The target is a DUF4180 domain-containing protein from Maritalea.

Target sequence: MTASDQIYAVPADHPPMAKVGDFMDHIGNAGYEGKTILVLPKSAIDPTFFDLRSGLAGEVTQKLVNYHLKCAIIGDFEAEIKQSNALRDYIYECNRGDYIQFVAHEDEIKL

Starting nanobody, numbered sequentially along the chain: QVQLVESGGGLAQAGGSLRLSCAASGRTFSRYSMAWFRQPPGKEREFVAAGYRYTGSTYYADSVKGRFTISRDNAKNTVYLQMNSLKPEDTAVYYCAAQRLPMFYQAGLYNYWGQGTQVTVSS

This is the structural model for those sequences.
């Protein structure tokens, strides 16, 4: 169970973030506010993130680790998982790790 | 931390085979995602193969699919690259790489690297 006072949440109507710099605005603000969990709705994330060959997911994850910040991505990933075995495996690996989690609802966060 | 040492490189004829090994020092080998990269002469390091820590699934660059196989022996702290049907285009320094996150295709996203082992494929 994650305490909600540690969450920095990006709003669902935020424009899709397509570059590491877009994520860094929020990562930096979360760190400044003393938050430990960044919550990102899928709607605020450009599809490039889910193309693992783009490198965006990896770059964002490295920044999260460097800033001592964990991340939960909230949304329905079934379509993406069905279309990409690599993404399915990536999500599975993340959810078993300590830094980034993909869940359907905020109350499922276990970081 | 982890230290990586590659071996098994050398000279091969086109159509031949080589098996590369990457020995990892450290007690936390199972926590590292492991990958092979290569650097052809005059080019940047490029992704070759990787295996996921938990699913065991393997992923390959299109140029090596069907010819190369990555495998892992956790008891020996070693990752392997079996390279079959070698082509002159496979000539490169081959590097083993590791990091504690899920695998990535980009070399810049790996924290630990071996020194590399030269593979030369003649026609």
């Amino acid at each position: 169970m994650t305490a909600s006072d540690q969450i920095y949440a990006v709003p669902a109507d935020h424009p899709p973030m397509a570059k590491v710099g877009d994520f860094m605005d929020h990562i930096g603000n979360a760190g400044y506010e003393g938050k430990t969990i960044l919550v990102l709705p899928k709607s605020a994330i450009d599809p490039t993130f889910f193309d693992l060959r783009s490198g965006l997911a990896g770059e964002v994850t490295q920044k999260l680790v460097n800033y001592h910040l964990k991340c939960a991505i909230i949304g329905d990933f079934e379509a993406e998982i069905k279309q990409s075995n690599a993404l399915r495996d990536y999500i599975y690996e993340c959810n078993r790790g300590d830094y980034i989690q993909f869940v359907a609802h905020e109350d499922e966060i276990k970081l | 931390q982890v230290q990586l040492v590659e071996s098994g490189g050398g000279l091969a004829q086109a159509g031949g085979s080589l098996r590369l090994s990457c020995a990892a020092s450290g007690r936390t080998f199972s926590r590292y995602s492991m990958a092979w990269f290569r650097q052809p002469p005059g080019k940047e390091r490029e992704f070759v193969a990787a295996g996921y820590r938990y699913t065991g699934s393997t992923y390959y660059a299109d140029s090596v699919k069907g010819r190369f196989t990555i495998s892992r022996d956790n008891a020996k702290n070693t990752v392997y690259l079996q390279m079959n049907s070698l082509k002159p285009e496979d000539t490169a320094v081959y590097y083993c790489a590791a990091q504690r996150l899920p695998m990535f295709y980009q070399a810049g996203l790996y924290n630990y690297w071996g020194q590399g082992t030269q593979v030369t494929v003649s026609s």

The structures and binding effects described here are model predictions, and experiments might show something different.

## Ser57 to asparagine

The first candidate puts asparagine in place of Ser57, in the binder's CDR2 loop. Here's the takeaway: predicted binding improves. Serine hydrogen-bonds to the target's Asp89, and asparagine keeps that bond while also packing against the residue. Nearby, binder Thr55 trades a backbone hydrogen bond with target Glu93 for a bond to Asp89. The longer polar side chain probably fits better around this acid. This candidate becomes the incumbent.

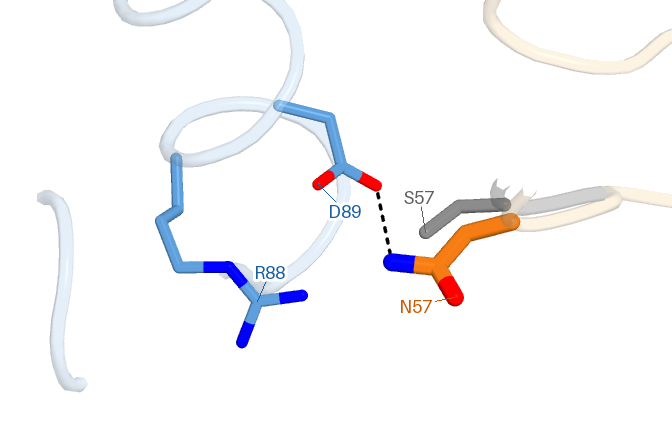
Asparagine (orange) in place of Ser57 (gray), with target Arg88 and Asp89 in blue. Here and below, any dashes link polar atoms that lie close in one sampled model; the description keeps to bonds found in a majority of the models.

## Leu109 to glycine

The way I see it, glycine in place of Leu109, in CDR3, is a large loss for predicted binding. Leucine lies against the target's Gly58, Glu59 and Gln62, whereas glycine only grazes Gln62. A helical glycine such as Gly58 leaves room for a partner's side chain, and removing the leucine likely leaves that space empty.

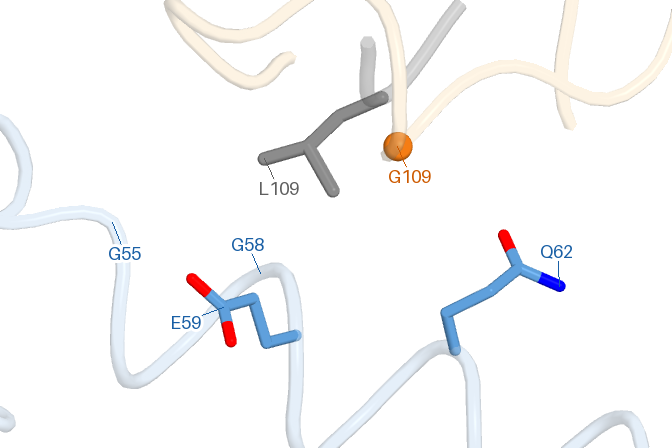
Glycine in place of Leu109, with target Gly55, Gly58, Glu59 and Gln62.

## Pro102 to phenylalanine

As a variant of the incumbent, the candidate with phenylalanine in place of Pro102 is predicted to be a much weaker binder. Both CDR3 residues contact target Tyr90, Glu93 and Cys94, so those contacts alone don't explain it. Neighboring Leu101 does lose touch with target Thr61. Perhaps the bulky ring displaces the loop, or proline's rigidity helps hold its shape.

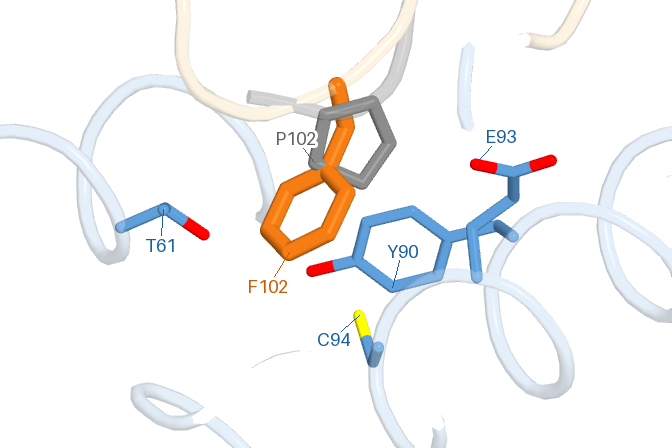
Phenylalanine in place of Pro102, with target Thr61, Tyr90, Glu93 and Cys94.

## Arg53 to histidine

Here's the takeaway for histidine in place of the binder's Arg53, in CDR2: predicted binding deteriorates. Arginine makes both a backbone hydrogen bond and a salt bridge with target Glu93. Histidine, shorter and mostly uncharged at neutral pH, keeps only the backbone bond. The missing charge pair is the likely cost.

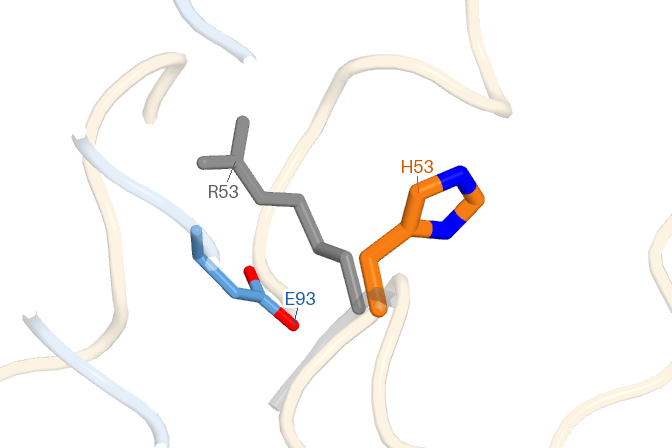
Histidine in place of binder Arg53, with target Glu93.

## Tyr52 to arginine

I read arginine in place of Tyr52, also in CDR2, as a loss for predicted binding. Tyrosine packs against target Asp89, Tyr90 and Glu93 and hydrogen-bonds to the backbone of Ala86. Arginine keeps the packing and adds a salt bridge to Glu93, but the Ala86 bond goes, as do backbone bonds from binder Tyr54 to Glu93 and binder Tyr59 to Ala86. The new charge pair apparently cannot repay the disturbance around it.

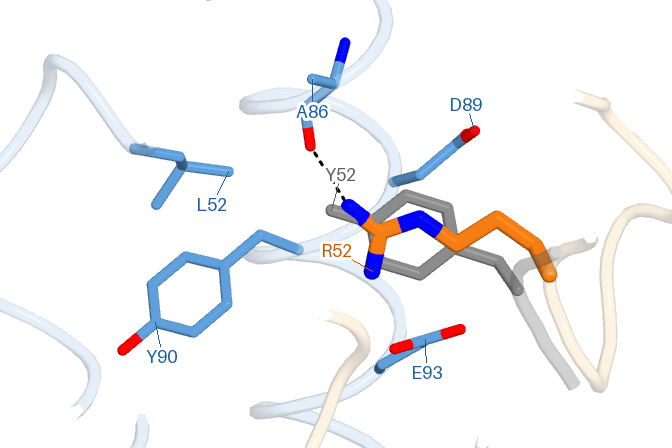
Arginine in place of Tyr52, with target Leu52, Ala86, Asp89, Tyr90 and Glu93.

## Arg53 to lysine

With lysine in place of the binder's Arg53, the candidate is predicted to bind about as well as the incumbent. Lysine preserves both the backbone hydrogen bond and the salt bridge with target Glu93. Set beside histidine, this suggests that a long, positive side chain matters more than arginine's particular shape. The incumbent keeps arginine.

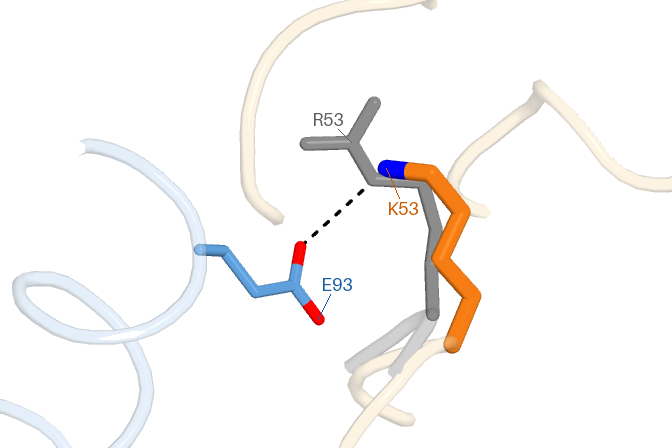
Lysine in place of binder Arg53, with target Glu93.

## Tyr52 to isoleucine

The takeaway for isoleucine in place of Tyr52 is that predicted binding holds steady. Of tyrosine's target partners, isoleucine reaches only Asp89, and binder Arg53 and Tyr54 lose their backbone bonds to Glu93. Binder Phe104 gains a contact with target Thr61, but the contacts don't really explain the tie. Tyrosine stays.

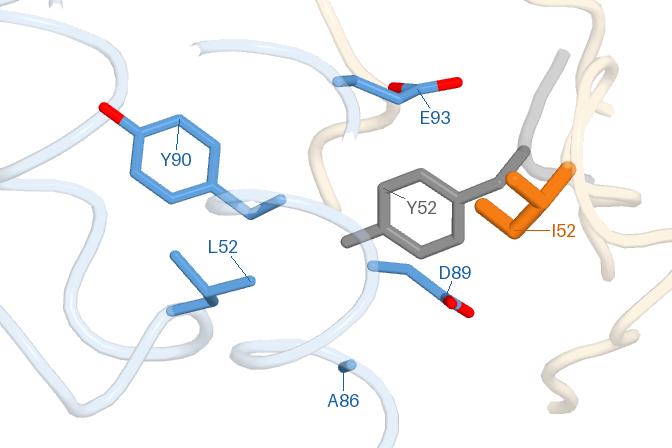
Isoleucine in place of Tyr52, with target Leu52, Ala86, Asp89, Tyr90 and Glu93.

## Asn57 to tyrosine

The way I see it, tyrosine in place of Asn57 is a heavy loss for predicted binding. The ring still touches target Asp89 but makes no hydrogen bond to it. Binder Tyr52, Thr55 and Tyr59 also lose hydrogen bonds, to target Ala86, Asp89 and Asn85 respectively. A large ring seems to crowd a polar network that accommodates serine or asparagine.

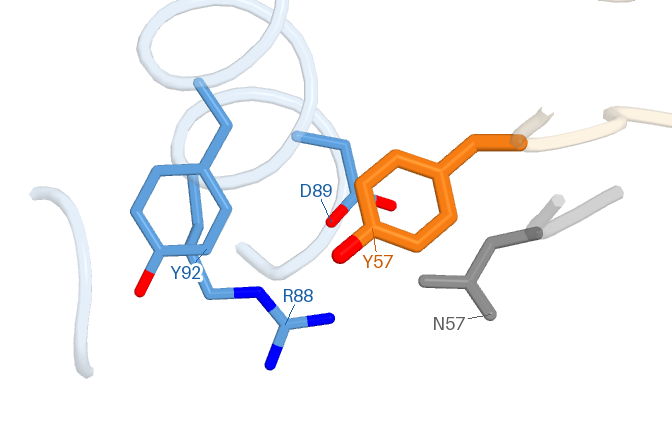
Tyrosine in place of Asn57, with target Arg88, Asp89 and Tyr92.

## Arg53 to asparagine

As a variant of the incumbent, the candidate with asparagine in place of binder Arg53 is expected to bind far more weakly. The backbone bond to target Glu93 survives, but a short, neutral amide cannot form the salt bridge. Binder Thr55 also shifts its hydrogen bond from Asp89 to Glu93. Among the replacements here, only lysine keeps both the charge pair and the predicted binding.

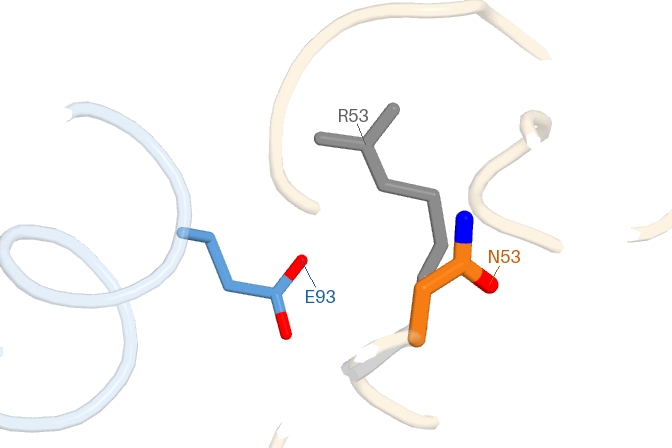
Asparagine in place of binder Arg53, with target Glu93.

## Tyr54 to arginine

Here's the takeaway for arginine in place of Tyr54, in CDR2: predicted binding is about unchanged. Arginine packs against the same target residues, Tyr92, Glu93 and Arg96, and retains the backbone bond to Glu93. An added hydrogen bond to Arg96's backbone brings no evident benefit. A long side chain seems able to do the ring's job here, though the incumbent keeps tyrosine.

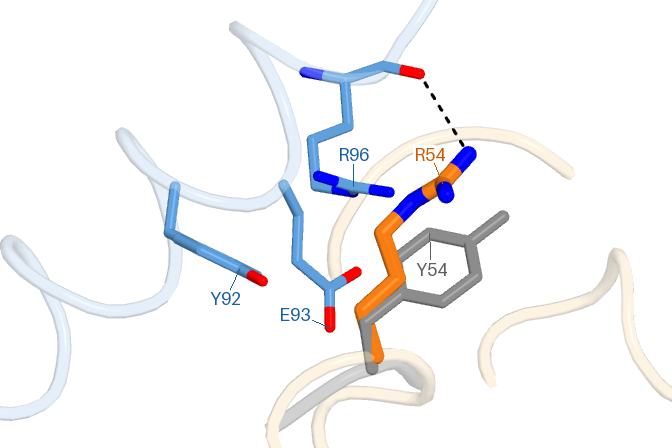
Arginine in place of Tyr54, with target Tyr92, Glu93 and Arg96.

## Thr55 to serine

To my eye, serine in place of Thr55 is a loss for predicted binding. This CDR2 threonine hydrogen-bonds to target Asp89 and rests against Asp89 and Tyr92. Serine also has a hydroxyl, yet it only brushes those residues and Glu93. Threonine's extra methyl probably supplies packing and helps aim the hydroxyl.

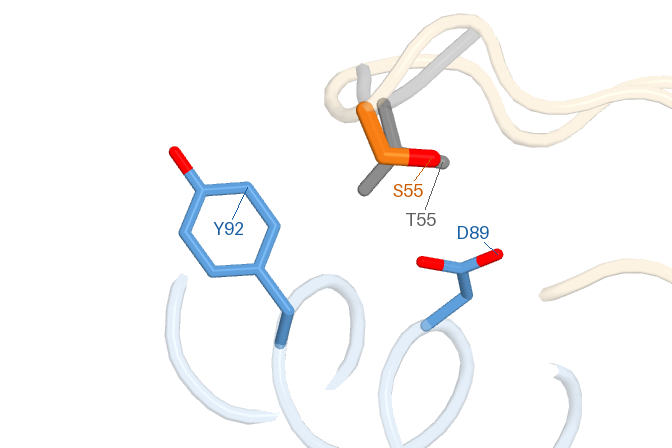
Serine in place of Thr55, with target Asp89 and Tyr92.

## Tyr59 to arginine

With arginine in place of Tyr59, in CDR2, the candidate is predicted to be a much weaker binder than the incumbent. Tyrosine packs against target Asn85 and Ala86, hydrogen-bonds to the backbone of both, and bonds to Asp89 too. With arginine the model finds no reliable pose, so there are no new contacts to interpret. A positive charge near Asp89 is apparently not enough.

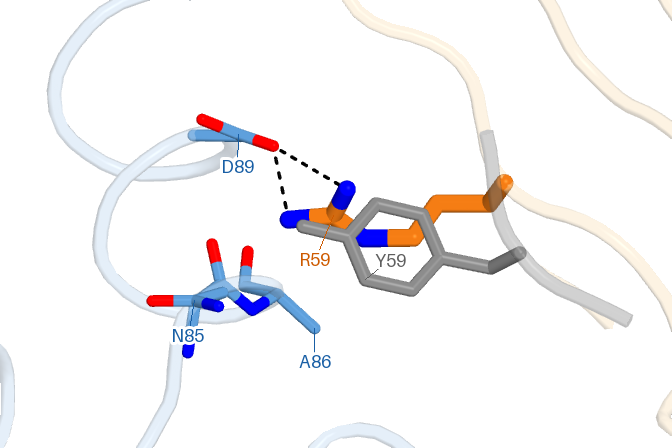
Arginine in place of Tyr59, with target Asn85, Ala86 and Asp89.

## Tyr59 to leucine

The takeaway for leucine in place of Tyr59 is that predicted binding deteriorates sharply. Leucine makes only glancing contact with target Ala86 and none of tyrosine's hydrogen bonds, and binder Thr55 loses its bond to Asp89. A shorter, purely hydrophobic side chain seems to lack both the reach and the polarity this spot needs.

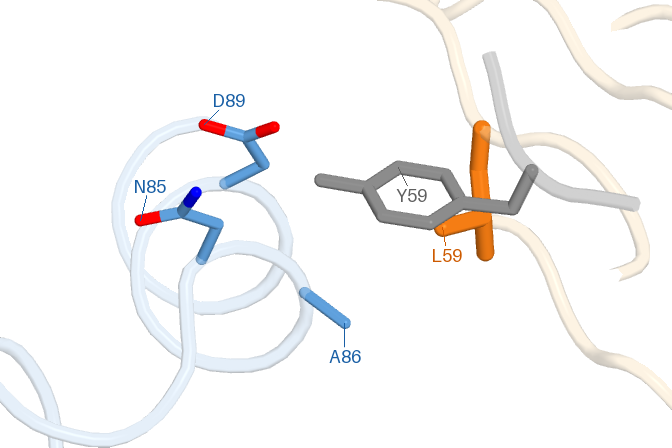
Leucine in place of Tyr59, with target Asn85, Ala86 and Asp89.

## Tyr105 to glutamate

The way I see it, glutamate in place of Tyr105, in CDR3, is a major loss for predicted binding. Tyrosine packs against the target's Leu52 and Arg53. Glutamate could in principle pair with that arginine, but it makes no lasting contact. CDR2 shifts too, with binder Tyr52 losing its hold on target Ala86 and Tyr90. This patch likely favors a broad, mostly nonpolar surface.

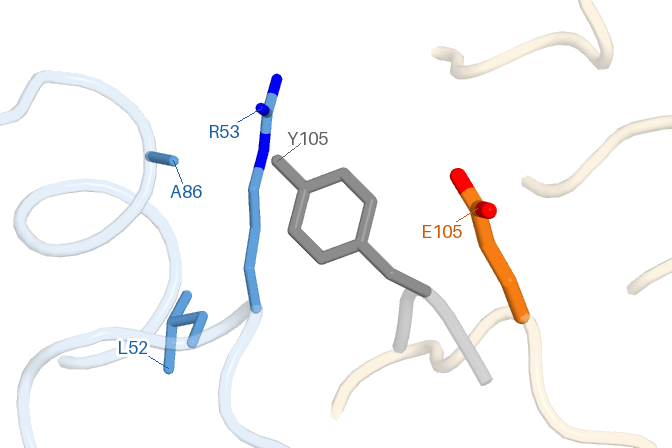
Glutamate in place of Tyr105, with target Leu52, Arg53 and Ala86.

## Tyr59 to phenylalanine

As a variant of the incumbent, the candidate with phenylalanine in place of Tyr59 is predicted to bind far less well. Only the hydroxyl is removed, yet the ring no longer holds any stable contact with the target. Binder Tyr52 and Thr55 also lose their bonds to Ala86 and Asp89. Together with arginine and leucine, this points to a precisely placed hydroxyl as the anchor.

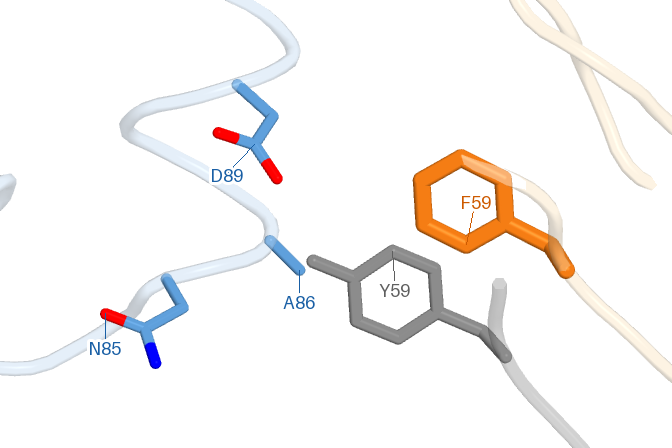
Phenylalanine in place of Tyr59, with target Asn85, Ala86 and Asp89.

## Tyr52 to phenylalanine

Here's the takeaway for phenylalanine in place of Tyr52: predicted binding improves. The hydrogen bond to target Ala86 disappears, but the ring now packs against Ala86 as well as Asp89, Tyr90 and Glu93. Binder Leu101 also gains contact with target Gln62. Unlike at position 59, the hydroxyl seems dispensable, perhaps because its bond doesn't repay the cost of shedding water. This candidate becomes the incumbent, keeping Asn57.

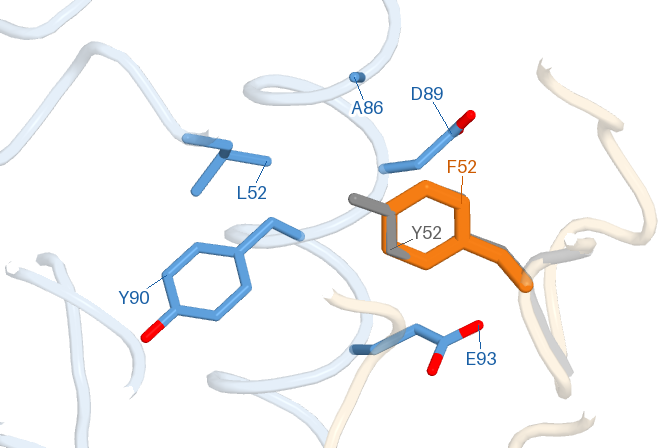
Phenylalanine in place of Tyr52, with target Leu52, Ala86, Asp89, Tyr90 and Glu93.

## Phe104 to alanine

I read alanine in place of Phe104, in CDR3, as a gain for predicted binding. Phenylalanine packs against target Gly58 and Tyr90, while alanine has no consistent target contact. The only gain elsewhere is packing between binder Tyr54 and target Tyr92, so the contacts leave the result largely unexplained. Possibly the ring is a tight fit, and removing it lets the loops settle. Ala104 joins Phe52 and Asn57 in the incumbent.

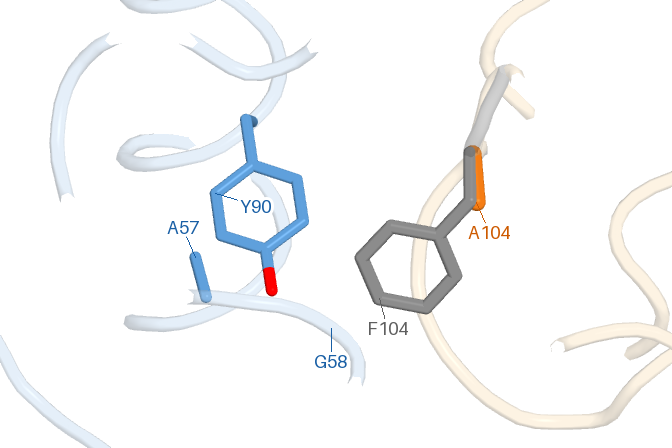
Alanine in place of Phe104, with target Ala57, Gly58 and Tyr90.

## Phe52 to isoleucine

With isoleucine in place of Phe52, the candidate is predicted to be a weaker binder than the incumbent. Isoleucine touches target Asp89 and Glu93 but misses Ala86 and Tyr90, and binder Tyr54 loses its backbone bond to Glu93. This agrees with the earlier comparisons, in which isoleucine matches tyrosine and phenylalanine beats it. A flat, nonpolar ring probably fills the space best, and Phe52 stays.

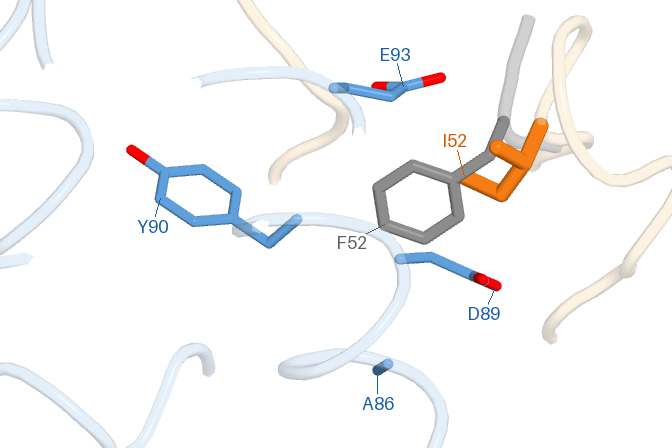
Isoleucine in place of Phe52, with target Ala86, Asp89, Tyr90 and Glu93.

## The resulting design

The best design carries phenylalanine in place of Tyr52, asparagine in place of Ser57 and alanine in place of Phe104. It is predicted to bind far better than the starting nanobody, and its interface is modelled with confidence.

Final sequence: QVQLVESGGGLAQAGGSLRLSCAASGRTFSRYSMAWFRQPPGKEREFVAAGFRYTGNTYYADSVKGRFTISRDNAKNTVYLQMNSLKPEDTAVYYCAAQRLPMAYQAGLYNYWGQGTQVTVSS

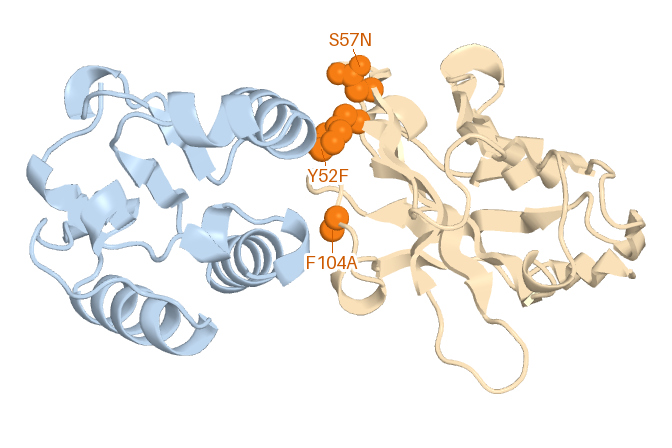
The final complex, with the target pale blue, the binder pale orange and the side chains that differ from the start as orange spheres.

The predictions favor a CDR2 closely fitted to the target helix bearing Asn85, Ala86, Asp89 and Glu93. On the binder, that means tyrosine with its hydroxyl at 59, threonine at 55 and asparagine at 57, all hydrogen-bonding to Asp89. It also means a nonpolar aromatic ring at 52 and arginine or lysine at 53 to pair with Glu93. Position 54 accepts tyrosine or arginine.

In CDR3, they favor proline at 102 against target Tyr90 and Cys94, tyrosine at 105 against target Leu52 and Arg53, and leucine at 109 over target Gly58. At 104, small alanine does better than phenylalanine.

The predictions argue against large rings at binder positions 57 and 102, losing the charge at 53, and trimming 55 or 109. They also disfavor adding a charge at 52, 59 or 105 just because an opposite one lies nearby on the target.